Scientist: The target is the bacterial Clp protease adapter protein ClpS: MPDLPDRADDAEVLSETASKLEKPKLYKVLLHNDDFTTMDFVVFILSHVFSRPEAESIAIMLQVHNEGVGVAGIYPYEIATMKADKATNLAKAREFPLLCTIEEE

The starting nanobody, numbered sequentially along its chain, is: QVQLVESGGGLVQPGGSLRLSCAASGFTFSDYWMNWYRQVPGQGLEWVTSIFRSGETVYADSVKGRFTVSRDNPKSTVSLQMNSLKPEDTGVYYCMALRIDDEITKHWGQGTQVTVSS

Modelled complex:
């Protein structure tokens, strides 16, 4: 990309392009509380699927427990979908009804 | 050999206090979250409180403000101070050691009876 444009048309195009490059669409992966999924499993998921350090995993798990929902992470759509699917599959393997959803930030 | 041995249970009147202790051996205590659960008559197993490796604590709503959990890593013990006891606190109290790495590992104690009755 060359220098900033000297004309209004070029400034509009570069501004629009720069805006899109600076602000990619990101998606939250939300974990939802339920009466069956255990606290230790939620921490395990946050650590191993969402790569959260232990302290953050515990904090997010407590948010899910106390507030009903917590943000596991924020990613581009394809990554968010992949991680939500992995968390769901691990929960299913343990017969936990853990609900993982995705929403635009 | 992994062991968790709870002690300090007994009979107490409503409004009284008890201090439970859980002595651990056979594993690296500081690597584990320590937990208290209780089996209340007529109900299933109920989570009471946890103390994490960091020392951070969390309590069930039913015991918050009345119970205090603590750990002593050098002595490999976790304790539960129970104040302002109510009849609904009656049950068998178990400690449980929890470690999360590639797997979830749990070790359970044998339990100690707490009876809150006039």
């Amino acid at each position: 990309m060359p220098d900033l444009p000297d004309r209004a048309d070029d400034a509009e195009v570069l501004s629009e392009t720069a805006s899109k490059l600076e602000k990619p669409k990101l998606y939250k992966v939300l974990l939802h509380n339920d009466d069956f999924t255990t606290m230790d499993f939620v921490v395990f998921i946050l650590s191993h699927v969402f790569s959260r350090p232990e302290a953050e995993s515990i904090a997010i798990m407590l948010q899910v427990h106390n507030e009903g929902v917590g943000v596991a992470g924020i990613y581009p759509y394809e990554i968010a979908t992949m991680k939500a699917d992995k968390a769901t599959n691990l929960a299913k393997a343990r017969e936990f009804p853990l609900l993982c959803t995705i929403e635009e930030e | 050999q992994v062991q968790l041995v709870e002690s300090g249970g007994g009979l107490v009147q409503p409004g009284g206090s008890l201090r439970l202790s859980c002595a651990a051996s056979g594993f690296t205590f500081s690597d584990y979250w320590m937990n208290w659960y209780r089996q209340v008559p007529g109900q299933g197993l109920e989570w009471v409180t946890s103390i994490f490796r960091s020392g951070e604590t969390v309590y069930a709503d039913s015991v918050k403000g009345r119970f205090t959990v603590s750990r002593d890593n050098p002595k490999s013990t976790v304790s539960l101070q129970m104040n302002s006891l109510k009849p609904e606190d009656t049950g068998v109290y178990y400690c449980m050691a929890l470690r999360i790495d590639d797997e979830i590992t749990k070790h359970w104690g044998q339990g100690t009876q707490v009876t809150v009755s006039s």

Where do they meet?

Colleague: On a helical surface of ClpS, where hydrophobic Met39, Val43, Phe44, Ile58, Met61 and Leu62 lie alongside acidic Asp40 and Glu54 and polar His48. All structures and binding changes here are computed, not measured. Mutations are always in the nanobody, and each step is compared with the template, the best design so far.

Scientist: What does F52L/R53N do? In CDR2, Phe52 rests on the target's Ile58 and Met61, and Arg53 forms a salt bridge with its Glu54.

Colleague: Computed binding goes down sharply, and the nanobody cannot be placed reliably. Leucine offers less surface than the ring and asparagine has no charge, so either change could be responsible.

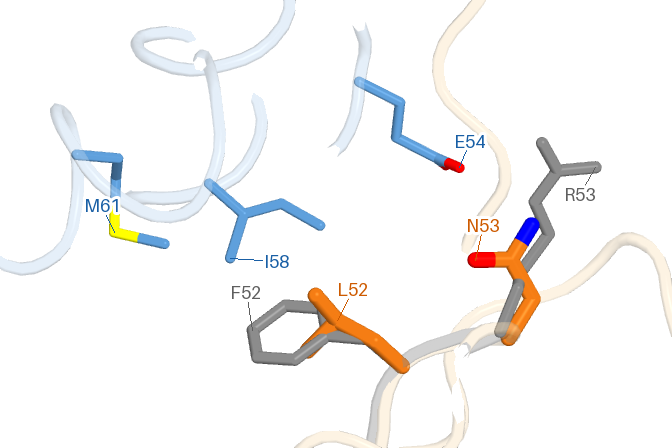
F52L/R53N overlaid on the template pose near Glu54, Ile58 and Met61, with old side chains gray, new ones orange and target residues blue. Dashes in these pictures mark polar contacts in a single prediction; the discussion ignores those that don't recur across predictions.

Scientist: And R99T/I104V in CDR3? Arg99 has no stable contact with ClpS, while Ile104 lies against its Asp40 and Phe44.

Colleague: Predicted binding is greatly reduced, with no dependable pose. Valine may be too short to reach Phe44, though Arg99 could also matter by shaping the loop.

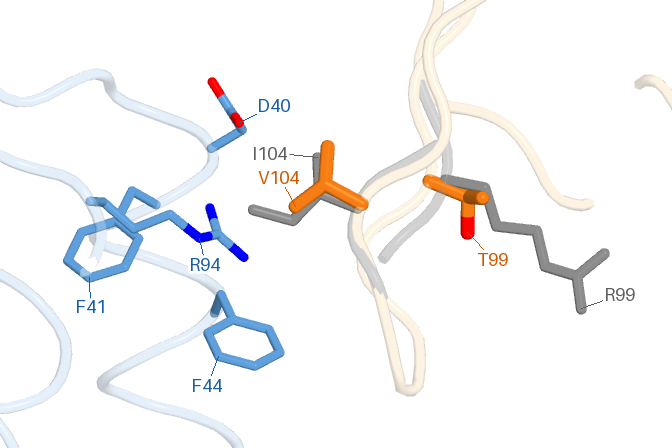
R99T/I104V overlaid near the target's Asp40, Phe41, Phe44 and Arg94.

Scientist: W33F/R53K changes Arg53, the partner of the target's Glu54, and CDR1's Trp33, which covers Val43 and Ile58 and also hydrogen-bonds to Glu54. What happens?

Colleague: Computed binding goes down a long way, and the geometry is uncertain. Ring and charge survive, but phenylalanine lacks tryptophan's hydrogen-bond donor and lysine lacks arginine's broad, forked tip. Both could loosen the hold on Glu54.

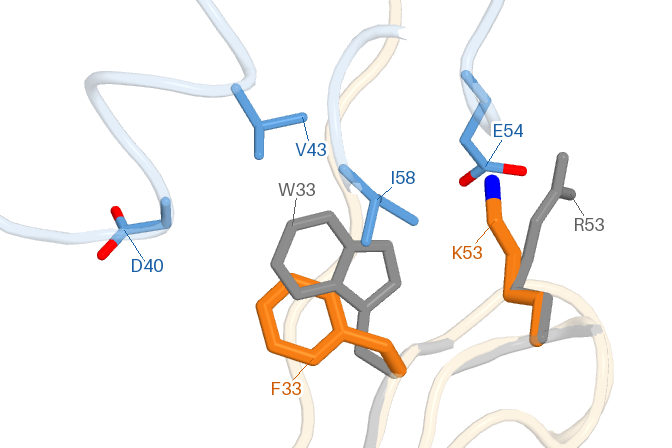
W33F/R53K overlaid near the target's Asp40, Val43, Glu54 and Ile58.

Scientist: What about R53G/D102Y? Arg53 pairs with the target's Glu54, and CDR3's Asp102 only grazes its Phe44 and His48.

Colleague: Predicted binding is much reduced, and no clear complex emerges. Glycine cannot make the salt bridge and adds flexibility, which may explain it. The tyrosine's own effect is unknown.

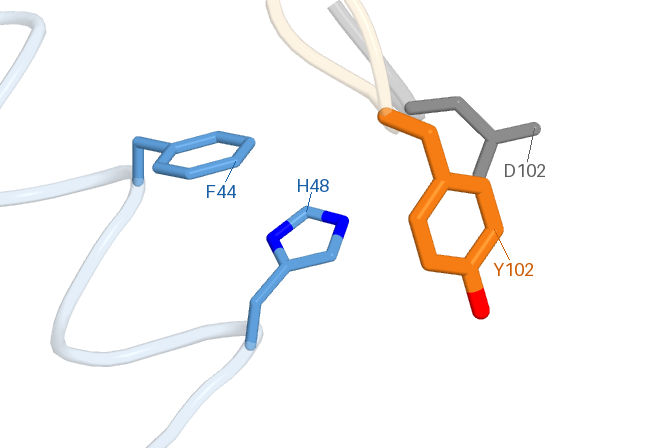
D102Y overlaid near the target's Phe44 and His48.

Scientist: Take V58I/I100N/I104V. CDR2's Val58 touches the target's Leu62. In CDR3, Ile100 and Ile104 both meet its Asp40 and Phe44, with Ile100 also reaching Val43.

Colleague: There is a large drop in computed binding, and the new contacts are unresolved. Asparagine would put a polar amide against hydrophobic surface while valine shortens the neighboring contact, plausibly weakening both supports on Phe44.

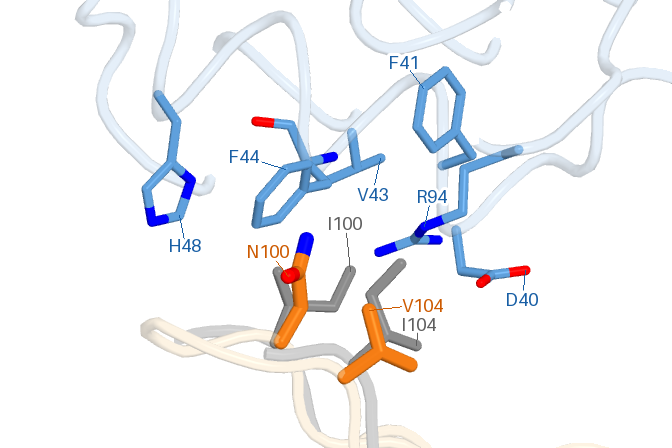
I100N/I104V overlaid near the target's Asp40, Val43 and Phe44.

Scientist: How does E56Y/D101G fare? CDR2's Glu56 brushes the target's Leu62, and CDR3's Asp101 hydrogen-bonds through its backbone to His48.

Colleague: Predicted binding is reduced, though less severely than in the earlier steps, and the pose is doubtful. Glycine keeps the backbone atoms for that bond but may let the loop wander. The bulky tyrosine could also contribute.

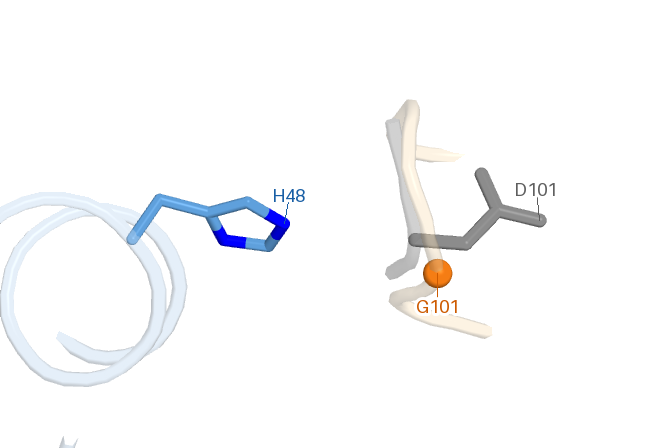
D101G beside the target's His48.

Scientist: And F52I/I100Q? Phe52 covers the target's Ile58 and Met61, and Ile100 sits on its Asp40, Val43 and Phe44.

Colleague: Computed binding goes down steeply, without a trustworthy arrangement. One hydrophobic contact loses its flat ring and the other turns polar, so packing probably suffers in both loops.

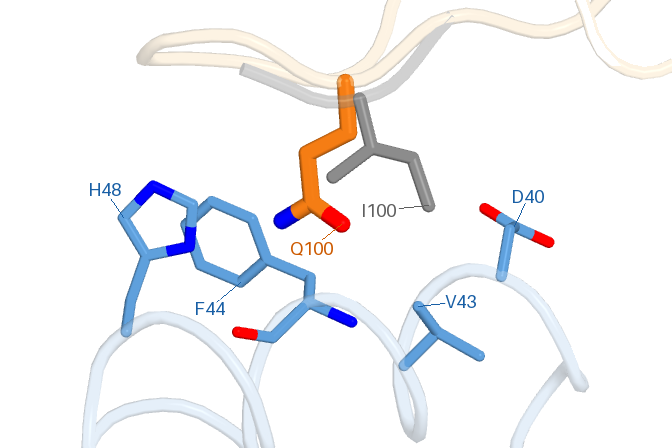
I100Q overlaid near the target's Asp40, Val43, Phe44 and His48.

Scientist: F52L/L98I replaces the ring on the target's Ile58 and Met61, along with CDR3's Leu98, which leans on Asp40. What follows?

Colleague: Predicted binding is heavily reduced, and the placement is unreliable. Arg53 is intact this time, which strengthens the suspicion that position 52 needs its ring, although the altered branching at 98 is not cleared.

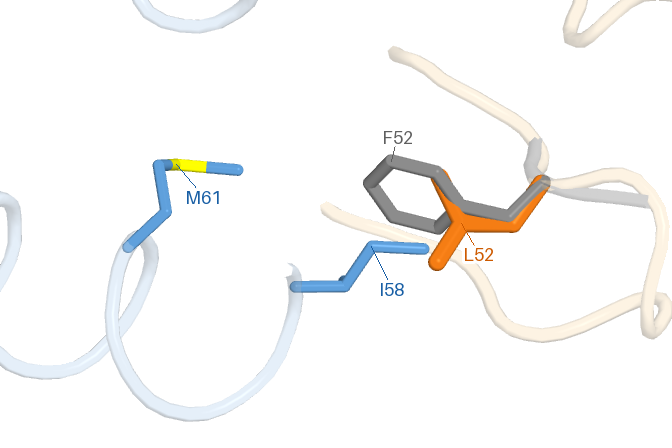
F52L overlaid near the target's Ile58 and Met61.

Scientist: What of R53H/I100E/D101Y? Arg53 pairs with the target's Glu54, Ile100 contacts its Asp40, Val43 and Phe44, and Asp101's backbone bonds to His48.

Colleague: Computed binding goes down markedly, with no settled pose. Histidine is shorter than arginine and mostly neutral, while glutamate would bring negative charge to a hydrophobic patch beside Asp40. Both look unfavorable, but their shares cannot be separated from the tyrosine's.

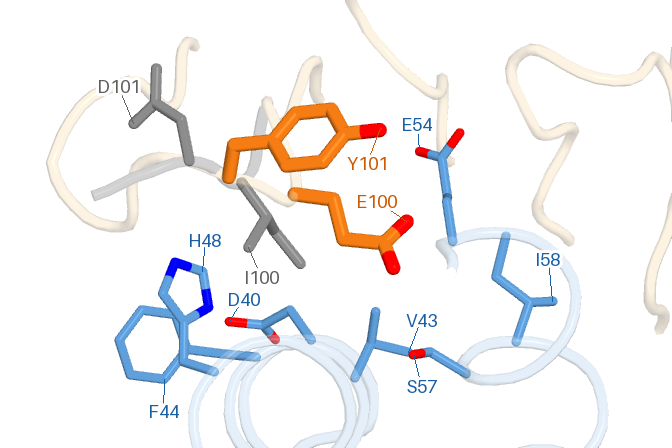
I100E/D101Y overlaid near the target's Asp40, Val43, Phe44 and His48.

Scientist: Consider F52V/R53S/L98H. Phe52 lies on the target's Ile58 and Met61, Arg53 bridges to its Glu54, and Leu98 touches Asp40.

Colleague: Predicted binding is strongly reduced, and the interface cannot be defined. Valine and serine are much smaller than what they replace, so CDR2 probably loses both packing and charge pairing, whatever the histidine does.

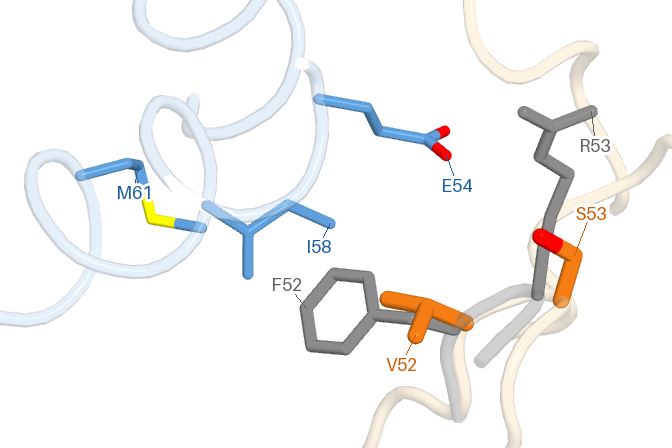
F52V/R53S overlaid near the target's Glu54, Ile58 and Met61.

Scientist: What comes of L98V/I104L? Both old residues contact the target's Asp40, and Ile104 also meets its Phe44.

Colleague: Predicted binding is improved, and this becomes the template. Val98 still touches Asp40, while Leu104 keeps Asp40 and Phe44 and adds Phe41. Elsewhere, the nanobody's framework Trp47 gains the target's His65, and its Trp33 leaves Ile58. The nanobody may be settling into a better fit, but neither mutation can be credited alone.

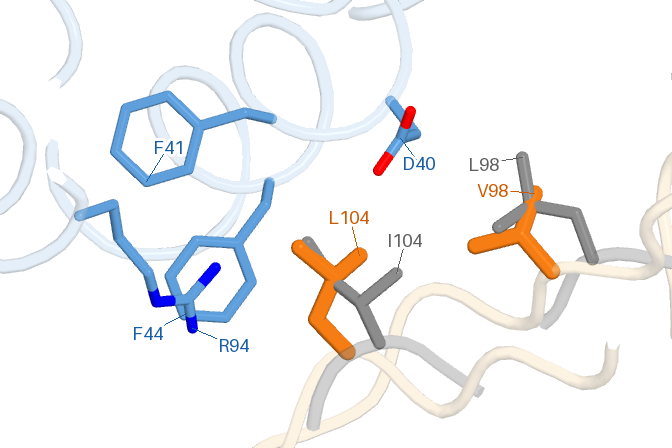
L98V/I104L beside the target's Asp40, Phe41, Phe44 and Arg94.

Scientist: On that template, what does R53L/I100E do? Arg53 still pairs with the target's Glu54, and Ile100 rests on its Val43 and Phe44.

Colleague: Computed binding goes down substantially, leaving no credible pose. Leucine would face an acid and glutamate a hydrophobic patch, so each seems mismatched to its surroundings.

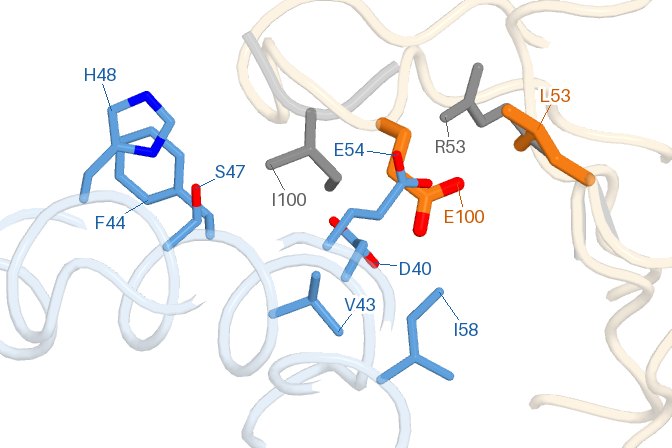
R53L/I100E overlaid near the target's Val43, Phe44 and Glu54.

Scientist: And W33S/I100L? Trp33 now touches the target's Asp40, Val43 and Met61, while Ile100 covers its Val43 and Phe44.

Colleague: Predicted binding is reduced by a wide margin, and the docking is uncertain. Serine would leave a gap where the large ring sat. That seems the likelier cause, though leucine's different shape might matter too.

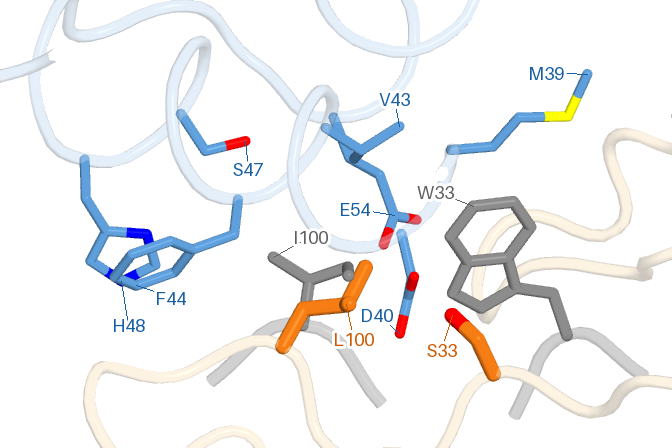
W33S/I100L beside the target's Asp40, Val43 and Phe44.

Scientist: What happens with D102E/L104N? Here Asp102 hydrogen-bonds to the target's His48, and Leu104 lies against its Asp40, Phe41 and Phe44.

Colleague: Computed binding goes down a great deal. Glu102 gives up His48, rests on Phe44 and bonds through its backbone to the target's Arg94. Asn104 hydrogen-bonds to both the backbone and side chain of Asp40, but leaves the phenylalanines. The new polar bonds apparently cannot repay the lost hydrophobic cover and His48 bond.

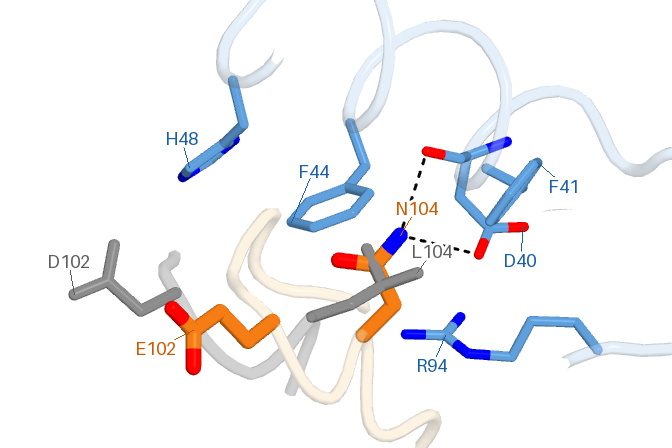
D102E/L104N beside the target's Asp40, Phe41, Phe44, His48 and Arg94.

Scientist: How about E56I/Y59A/L104I? Glu56 skims the target's Leu62, CDR2's Tyr59 has no lasting contact, and Leu104 touches Asp40, Phe41 and Phe44.

Colleague: Computed binding goes up, making this the template. Ile56 still only skims Leu62, Ala59 has no steady partner, and Val98 loses Asp40. Ile104 keeps Asp40, Phe41 and Phe44, so reaching Phe41 does not require leucine. The contacts do not explain the gain, though removing an acid near hydrophobic Leu62 might help.

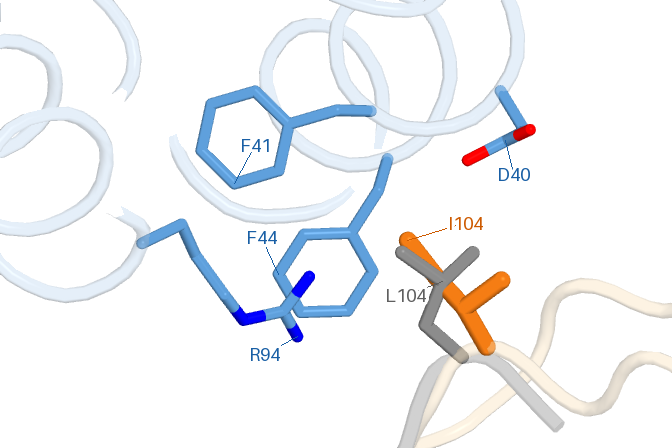
L104I beside the target's Asp40, Phe41, Phe44 and Arg94.

Scientist: What does I100F/D101Y do? Ile100 contacts the target's Asp40, Val43 and Phe44, and Asp101's backbone bonds to its His48.

Colleague: Predicted binding is sharply reduced, with no convincing pose. Adjacent rings may crowd the site or bend the loop away from His48. Hydrophobicity at 100 may not suffice without the right shape.

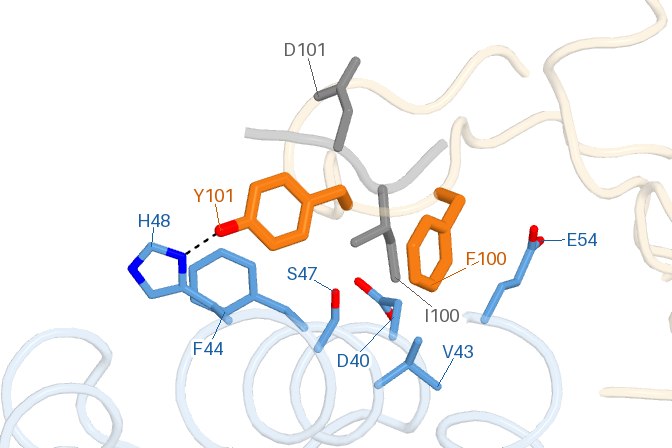
I100F/D101Y beside the target's Asp40, Val43, Phe44 and His48.

Scientist: Which design is best overall?

Colleague: The one carrying E56I/Y59A/L98V, with position 104 back at isoleucine. Its predicted binding is greatly improved over the start, and its modelled interface is moderately confident.

Its sequence is: QVQLVESGGGLVQPGGSLRLSCAASGFTFSDYWMNWYRQVPGQGLEWVTSIFRSGITVAADSVKGRFTVSRDNPKSTVSLQMNSLKPEDTGVYYCMAVRIDDEITKHWGQGTQVTVSS

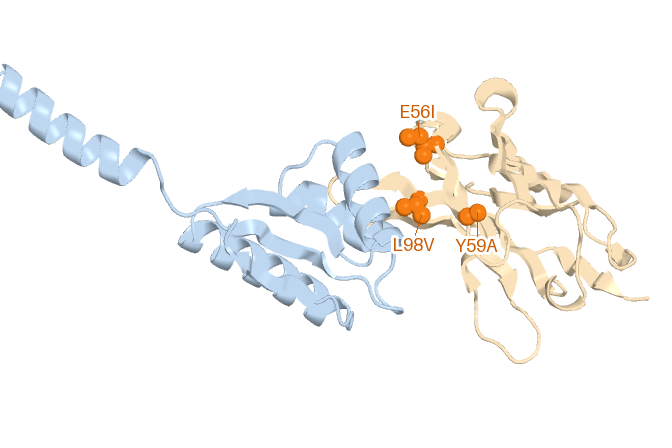
The whole final complex, with ClpS pale blue, the nanobody pale orange and side chains that differ from the start as orange spheres.

Scientist: So what does ClpS want from a binder?

Colleague: The predictions favor hydrophobic cover of its helices, flanked by positive charges. That means large aromatics at nanobody positions 33 and 52: Trp33 on the target's Asp40 and Val43, and Phe52 on its Ile58, Met61 and Leu62. They favor isoleucine at 100, over Val43 and Phe44, and isoleucine or leucine at 104, over Phe41 and Phe44.

Around that core, the nanobody's Arg53 and Lys106 pair with the target's Glu54 and Asp40, and its Asp101 backbone bonds to His48. Its Trp47 covers Met39 and His65, and its Val58 touches Leu62. Trp47 and Lys106 are never varied, so their importance rests on contacts alone.

The room for change appears to lie at the margins, at 56, 59 and 98. The predictions argue against shrinking the aromatics, replacing Arg53 or Asp101, or putting polar side chains at 100 or 104. Since every step combines mutations, these preferences are inferred from patterns, and real binding remains unknown.